Client: The target is the ribonuclease P protein component of Listeria monocytogenes serovar 1/2a.

Target sequence: MKKKYRIKKNDDFQKVFRRGKSFANRQFVVYTLKQEGSNHFRIGLSVSKKIGNAVCRNRIKRYIRQSFHELESQINPENEYIIIARKPAANMDFHEVKKSLIHVLKVGRVLKQKPNNSK

Starting nanobody, numbered sequentially along the chain: QVQLVETGGGLVQPGGSLRLSCTASGFDFDDDEMNWVRQAPGKGLEWLSLINEDGSLTSYADSVKGRFTISRDNAKNTLYLQMNSLQPDDTAVYFCARRDYRLPGYPLEGLAHWGQGTQVTVSS

The predicted pose of the binder on its target:
Amino acid sequence: MKKKYRIKKNDDFQKVFRRGKSFANRQFVVYTLKQEGSNHFRIGLSVSKKIGNAVCRNRIKRYIRQSFHELESQINPENEYIIIARKPAANMDFHEVKKSLIHVLKVGRVLKQKPNNSK
Amino acid sequence: QVQLVETGGGLVQPGGSLRLSCTASGFDFDDDEMNWVRQAPGKGLEWLSLINEDGSLTSYADSVKGRFTISRDNAKNTLYLQMNSLQPDDTAVYFCARRDYRLPGYPLEGLAHWGQGTQVTVSS
């Protein structure tokens, strides 16, 4: 995932927490904030040390980033996201992570339905 | 069964400091985002700050950024708010509150369990 899709500044993280909408399922908490004028989304990741060691946490981060990459066409490019992984995500494989992210993004109503086929 | 109890309020002079505590019971404190909210006399609720489950992420309302510091001690099931440079318009009842993720929404809309509050009065 390219650096332009990552939230890097602490002020930007704080803005999403402070002003954003939150929603969750068992595995993930999501904060989202619309950033008018952006032509691509950004994500910030937080994976608790309660999930496991650095190898485990980095694996979960990779799965989240890859999931957002694969969902790009269904994600509003003006939105910024903070994704917080909870303990039940610790042992998930990629397909389980992606399925759970799709679910939680639908809970938050921030995931577009399937791209429309031609009429 | 869920209880949140705020302590540490009181009377302080302008420019002074106070440290509020919030002791939690009846839930797994270290799994939840915790928040501070205040209500000044004759005003609505004002969200002040949040801290995530392990304390690695914090956020503040503009009105208190730089003066207030949220922290937590998960071993003691306790949330803290260090308040510095207090002014008369910081006079309020201060509440701690737990995020209920089943309630999607903006900061105040998603807070479920609240303490009884502790009074902070800033007066010369």
């Amino acid at each position: 995932m390219k650096k332009k899709y990552r939230i890097k500044k602490n002020d930007d993280f704080q803005k999403v927490f402070r002003r954003g909408k939150s929603f969750a399922n068992r595995q993930f908490v999501v904060y989202t904030l619309k950033q008018e004028g952006s032509n691509h989304f950004r994500i910030g990741l937080s994976v608790s040390k309660k999930i496991g060691n650095a190898v485990c946490r980095n694996r979960i981060k990779r799965y989240i980033r890859q999931s957002f990459h694969e969902l790009e066409s269904q994600i509003n490019p003006e939105n910024e996201y903070i994704i917080i992984a909870r303990k039940p995500a610790a042992n998930m494989d990629f397909h389980e992570v992606k399925k759970s992210l799709i679910h939680v993004l639908k809970v938050g109503r921030v995931l577009k339905q399937k791209p429309n086929n031609s009429k | 069964q869920v209880q949140l109890v705020e302590t540490g309020g009181g009377l302080v002079q302008p420019g002074g400091s106070l440290r509020l505590s919030c002791t939690a019971s009846g839930f797994d404190f270290d799994d939840d985002e915790m928040n501070w909210v205040r209500q000044a006399p004759g005003k609505g609720l004002e969200w002040l700050s949040l801290i995530n489950e392990d304390g690695s992420l914090t956020s503040y309302a503009d009105s208190v950024k730089g003066r207030f510091t949220i922290s937590r001690d998960n071993a003691k099931n306790t949330l803290y708010l260090q308040m510095n440079s207090l002014q008369p318009d910081d006079t309020a009842v201060y509440f701690c509150a737990r995020r209920d993720y089943r309630l999607p929404g903006y900061p105040l809309e998603g807070l479920a369990h609240w303490g009884q509050g502790t009074q902070v009065t800033v007066s010369s």

Consultant: Every structure and binding effect we discuss is a computed prediction, not a measurement.

Client: The first step is D32->S + L57->I, in the binder's CDR1 and CDR2. What happens?

Consultant: The starting design has no reliable pose, so neither old residue has contacts to describe. The pair ranks just as poorly and is also unplaced. The start remains the parent, the design that the next swaps are made on.

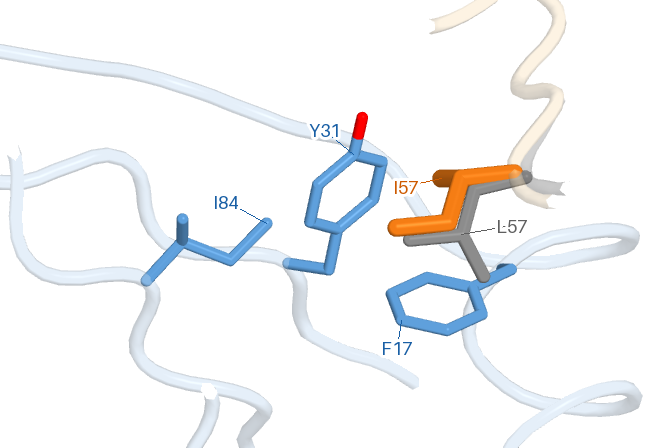
L57->I near target F17, Y31 and I84, with the old binder laid onto the new pose (old side chain gray, new orange, target residues blue). Dashes in these pictures mark polar contacts in a single prediction; some don't hold up in repeat predictions, and the text doesn't count them.

Client: And L57->I alone?

Consultant: Again L57 has no defined partner. The swap is predicted to be neutral, with the pose still unresolved, and is not kept.

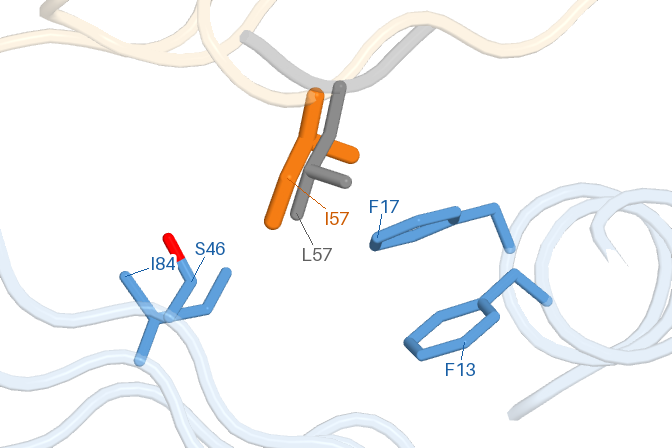
L57->I beside target F13, F17, S46 and I84.

Client: What about L57->M + G105->N, reaching into CDR3?

Consultant: Neither old residue can be placed on the target. This design ranks no better, offers no trustworthy contacts, and leaves the parent unchanged.

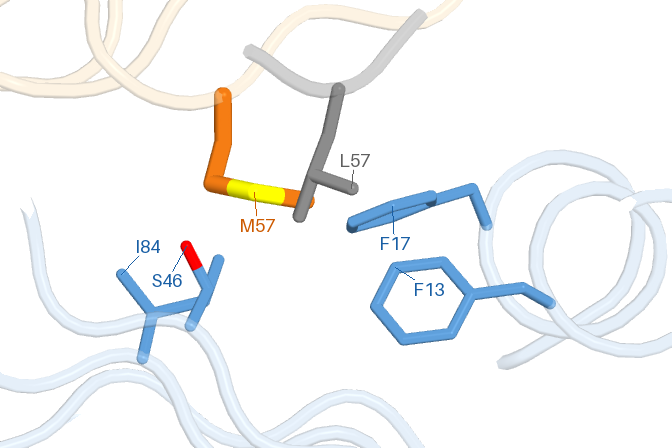
L57->M beside target F13, F17, S46 and I84.

Client: Next is E53->D + L57->I + P104->I, two swaps in CDR2 and one in CDR3.

Consultant: The old residues have no assignable contacts. The trio ranks higher and becomes the parent. Now there is a credible pose: D53 hydrogen-bonds to target S48, I57 rests against target F17 and S46, and I104 against target K21 and F23. Each isoleucine plausibly covers an exposed phenylalanine. L57->I was not enough alone, and this step cannot divide the credit.

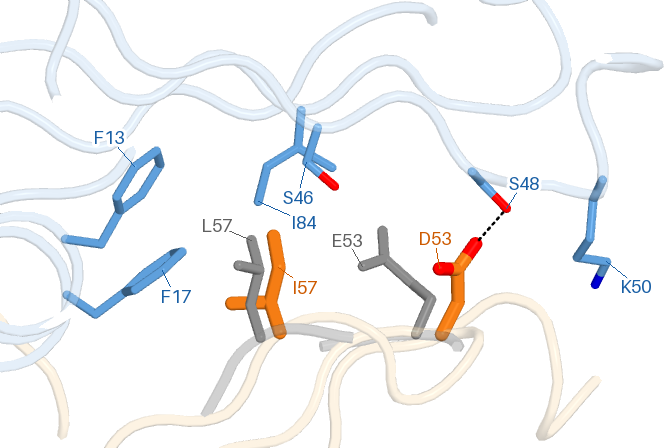
L57->I and E53->D with target F17, S46, S48, K50 and I84.

Client: How does D31->Y + I57->L + Y106->S fare?

Consultant: In CDR1, D31 forms a salt bridge with target K50. I57 touches target F17 and S46, while Y106 in CDR3 lies along target R19, G20 and K21. The combination ranks lower and is dropped. Its pose is uncertain; the lost charge pair or the changed branching at 57 could be responsible.

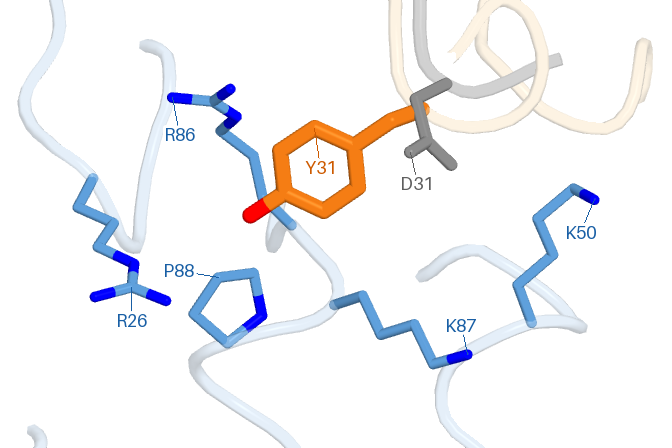
D31->Y with target R26, K50, R86, K87 and P88.

Client: What does Y101->F do in CDR3?

Consultant: Y101 sits against target A24, V29 and R86. The swap is predicted to be neutral, so tyrosine stays. F101 keeps A24 and V29 and meets target Y31 instead of R86. Binder D53 also leaves target S48 and takes over binder D30's salt bridge to target K50. The tyrosine hydroxyl appears dispensable.

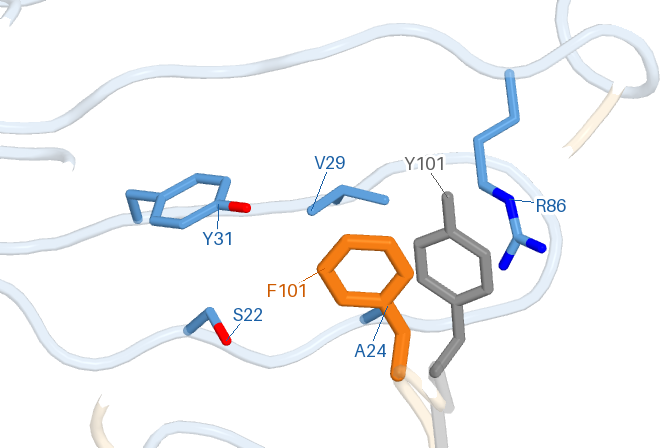
Y101->F among target S22, A24, V29, Y31 and R86.

Client: And D30->Y + S59->T?

Consultant: D30 in CDR1 holds target K50 through a salt bridge and a backbone hydrogen bond. S59 in CDR2 bonds to the backbone of target Q14 and touches target F17. The pair ranks about level with the parent, which is retained. The new pose is unreliable, though, so I can't say those contacts are replaced.

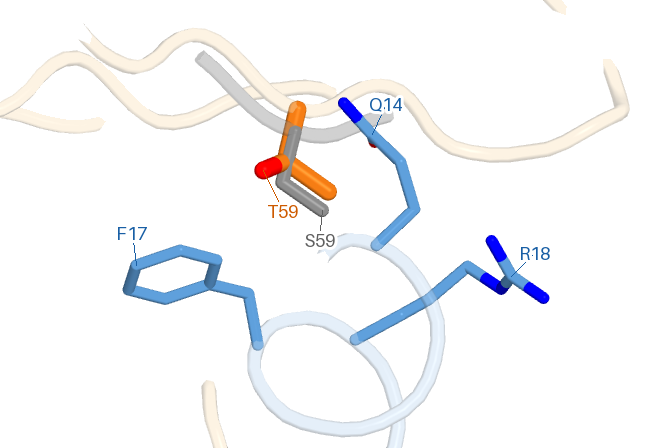
S59->T near target Q14, F17 and R18.

Client: What about R99->V + I104->V, both in CDR3?

Consultant: R99 hydrogen-bonds to target S22, and I104 covers target K21 and F23. This step is predicted to be deleterious and is discarded. No clear pose emerges. The shorter valines may fail to reach those partners, but their effects aren't separated here.

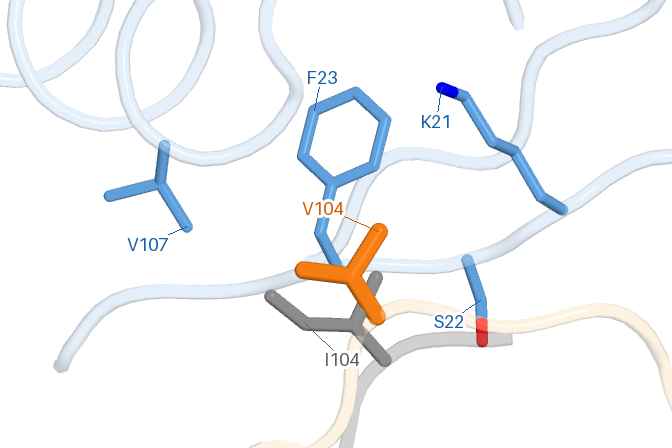
I104->V against target K21, S22, F23 and V107.

Client: In the same loop, L103->I + Y106->G?

Consultant: L103 only grazes target S22, while Y106 lies along target R19, G20 and K21. The design ranks better, and both swaps carry forward. I103 still grazes S22, and G106 just brushes G20 and K21. Binder Y101 gains contact with S22 as R99 loses its hydrogen bond there, and D53 leaves target S48 to replace D30 in the salt bridge with target K50. Glycine may let the loop settle differently, though either swap could be the cause.

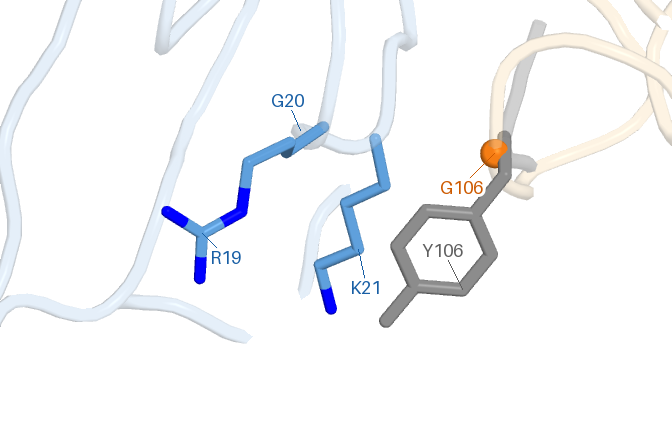
Y106->G beside target R19, G20 and K21.

Client: What comes of D30->S?

Consultant: D30 now has just its backbone hydrogen bond to target K50. The ranking is essentially unchanged, and the parent stands. S30 keeps that bond and adds another to K50, while binder D53 loses its salt bridge, so the changes may cancel.

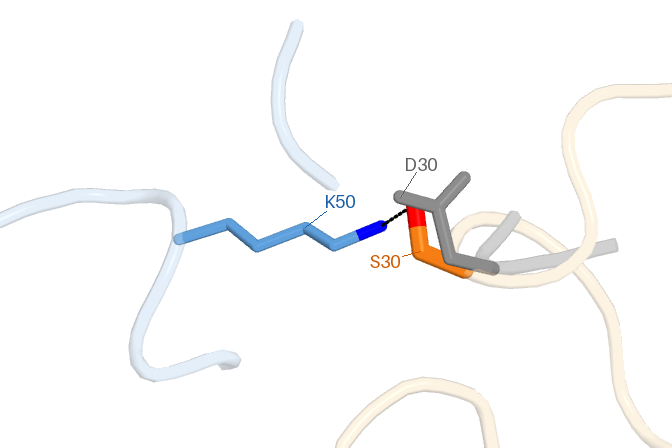
D30->S next to target K50.

Client: And D32->S by itself?

Consultant: D32 has no lasting contact with the target. The swap is predicted to be beneficial and joins the parent. S32 has no steady partner either, and binder D31 loses its salt bridge to target K50, so the contacts don't explain the gain. The same swap showed no benefit in the first step, which suggests that the background matters.

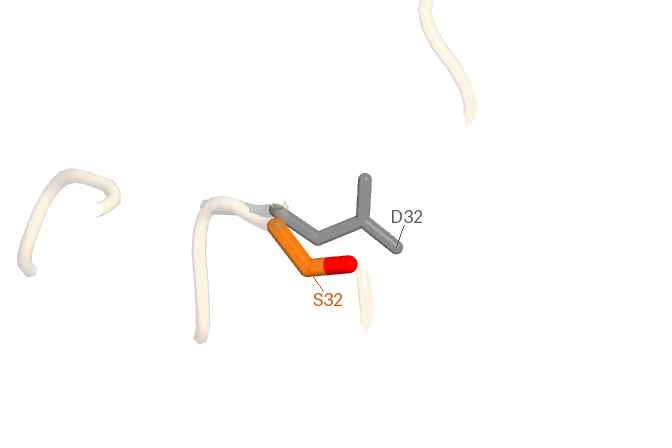
D32->S, with no target residue near enough to draw.

Client: What does I104->P do?

Consultant: I104 nestles against target K21, F23 and V107. Restoring the original proline ranks far lower, so isoleucine stays. The pose becomes undefined. Proline offers less nonpolar reach and constrains the backbone, either of which could disrupt the fit on F23.

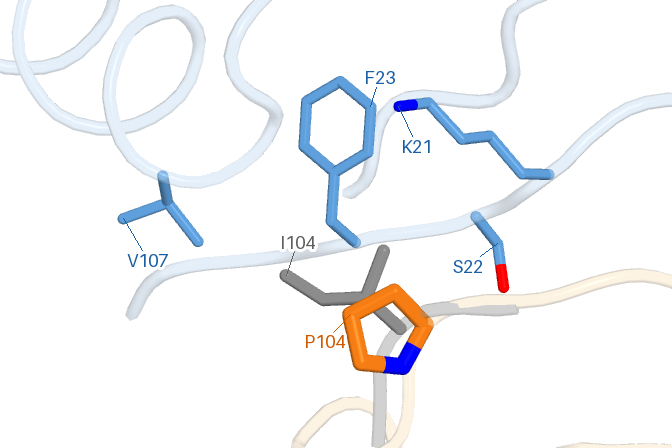
I104->P with target K21, S22, F23 and V107.

Client: Next, I57->E + P107->G.

Consultant: I57 contacts target F17, S46 and I84, and P107 in CDR3 skims target F17, R18 and G20. This variant is predicted to bind much more weakly and is set aside. It has no dependable pose. A charge on that largely nonpolar patch is probably costly, although glycine could also loosen CDR3.

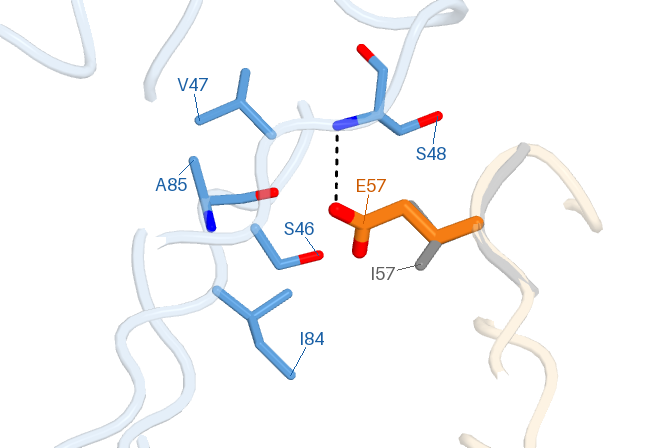
I57->E near target S46, V47, S48, I84 and A85, with the old binder laid onto the new pose.

Client: How about E33->Y + D54->Y + T58->Q?

Consultant: E33 in CDR1 hydrogen-bonds to target Y31. In CDR2, D54 bonds to target S48 and touches target K50, and T58 has a backbone hydrogen bond to target Q14. The trio ranks far worse and is not adopted. It can't be placed with confidence; larger side chains may crowd these polar contacts, but no single swap can be blamed.

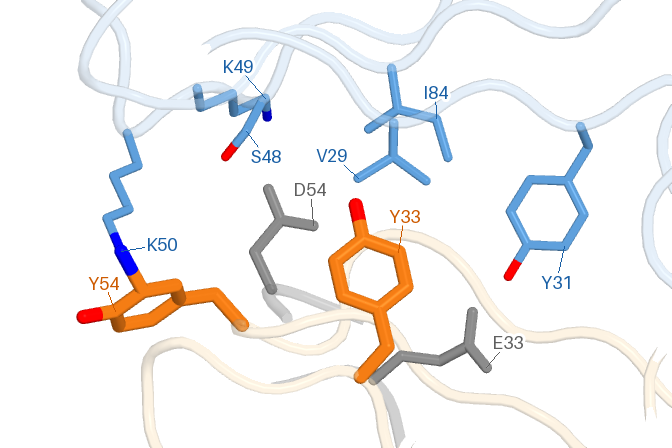
D54->Y and E33->Y with target V29, Y31, S48, K50 and I84.

Client: And R99->V on its own?

Consultant: In this parent, R99 makes only glancing contact with target S22 and Y31. The swap is predicted to be strongly deleterious, so arginine remains. The pose is no longer clear, which such light contacts don't explain. Perhaps arginine supports the shape of CDR3.

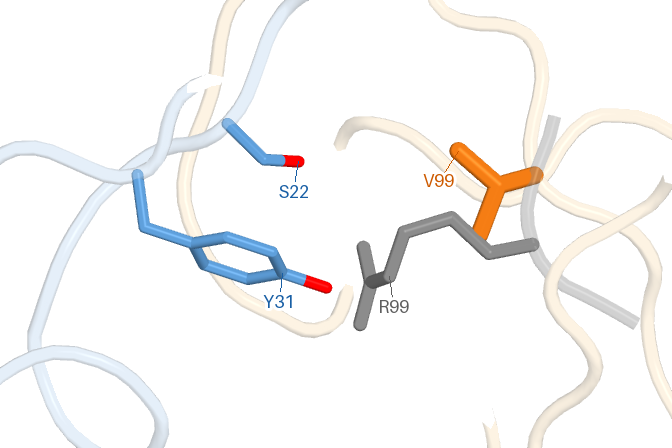
R99->V near target S22 and Y31.

Client: What about D31->W + S59->Y + Y101->M?

Consultant: D31 now has no steady target partner. S59 bonds to target Q14 and touches target F17, and Y101 lies on target S22, A24 and V29. The design ranks much lower than the parent, which stays. Without a firm pose, I can only suggest that added bulk or the missing ring at 101 spoils the fit.

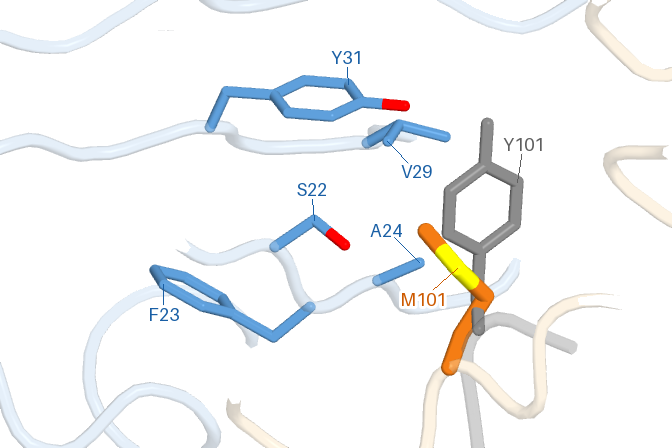
Y101->M among target S22, F23, A24, V29 and Y31.

Client: How does D30->E do?

Consultant: D30 has its backbone hydrogen bond to target K50. With glutamate, the design is predicted to bind much more tightly and becomes the parent. Yet E30 makes no persistent target contact, so the contacts don't account for this. A longer acidic side chain might interact loosely with nearby lysines, but that is conjecture.

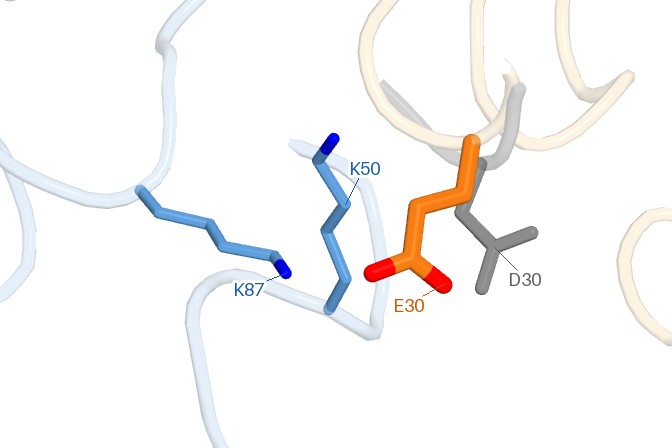
D30->E near target K50 and K87.

Client: And Y101->L?

Consultant: Y101 spans target S22, F23, A24 and V29. Leucine ranks far worse and is not kept. L101 retains only V29, and new contacts from binder L50, Y60 and D62 to target F17, Q14 and R18, respectively, don't compensate. Since phenylalanine was tolerated earlier, this strand surface seems to favor a broad aromatic ring.

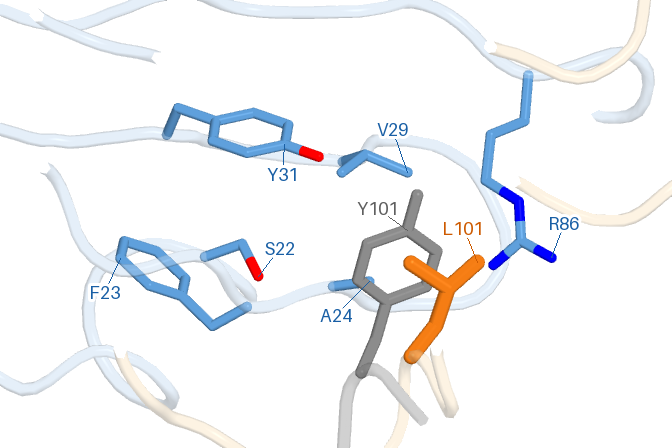
Y101->L among target S22, F23, A24, V29, Y31 and R86.

Client: Which design is best overall?

Consultant: The one carrying D30->E + D32->S + E53->D + L57->I + L103->I + P104->I + Y106->G. It ranks far higher than the start and has a confidently predicted interface.

Its sequence: QVQLVETGGGLVQPGGSLRLSCTASGFDFEDSEMNWVRQAPGKGLEWLSLINDDGSITSYADSVKGRFTISRDNAKNTLYLQMNSLQPDDTAVYFCARRDYRIIGGPLEGLAHWGQGTQVTVSS

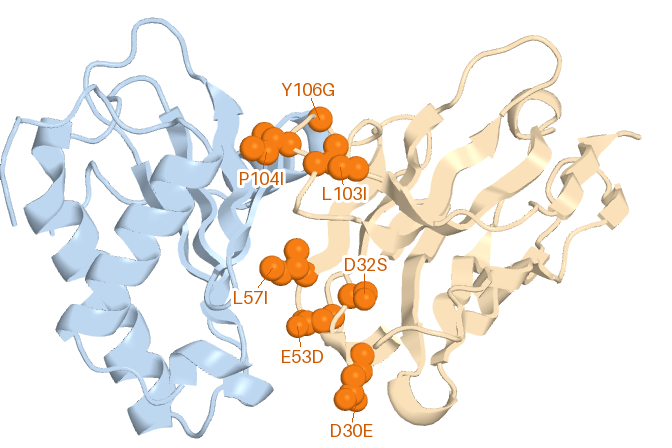
The whole final complex, with the target pale blue, the binder pale orange and the side chains that differ from the start as orange spheres.

Client: So what does this target want from a binder?

Consultant: The predictions favor nonpolar cover at three places: isoleucine at 57 on target F17 and I84, an aromatic ring at 101 across target S22, F23, A24 and V29, and isoleucine at 104 on target K21 and F23. Single swaps support the choices at 101 and 104, while the case for 57 rests on combined swaps and contacts.

Acidic and small polar residues surround these in the model. D53 pairs with target K50, D54 bonds to target S48, E33 to target Y31, and S59 and the T58 backbone to target Q14. The predictions also favor binder E30, S32 and R99, despite little or no direct contact, and I103 together with G106.

They argue against leucine at 101, proline at 104 and valine at 99. Less certainly, because those swaps came with others, they disfavor a negative charge at 57 and bulky replacements at 33, 54, 58 and 59.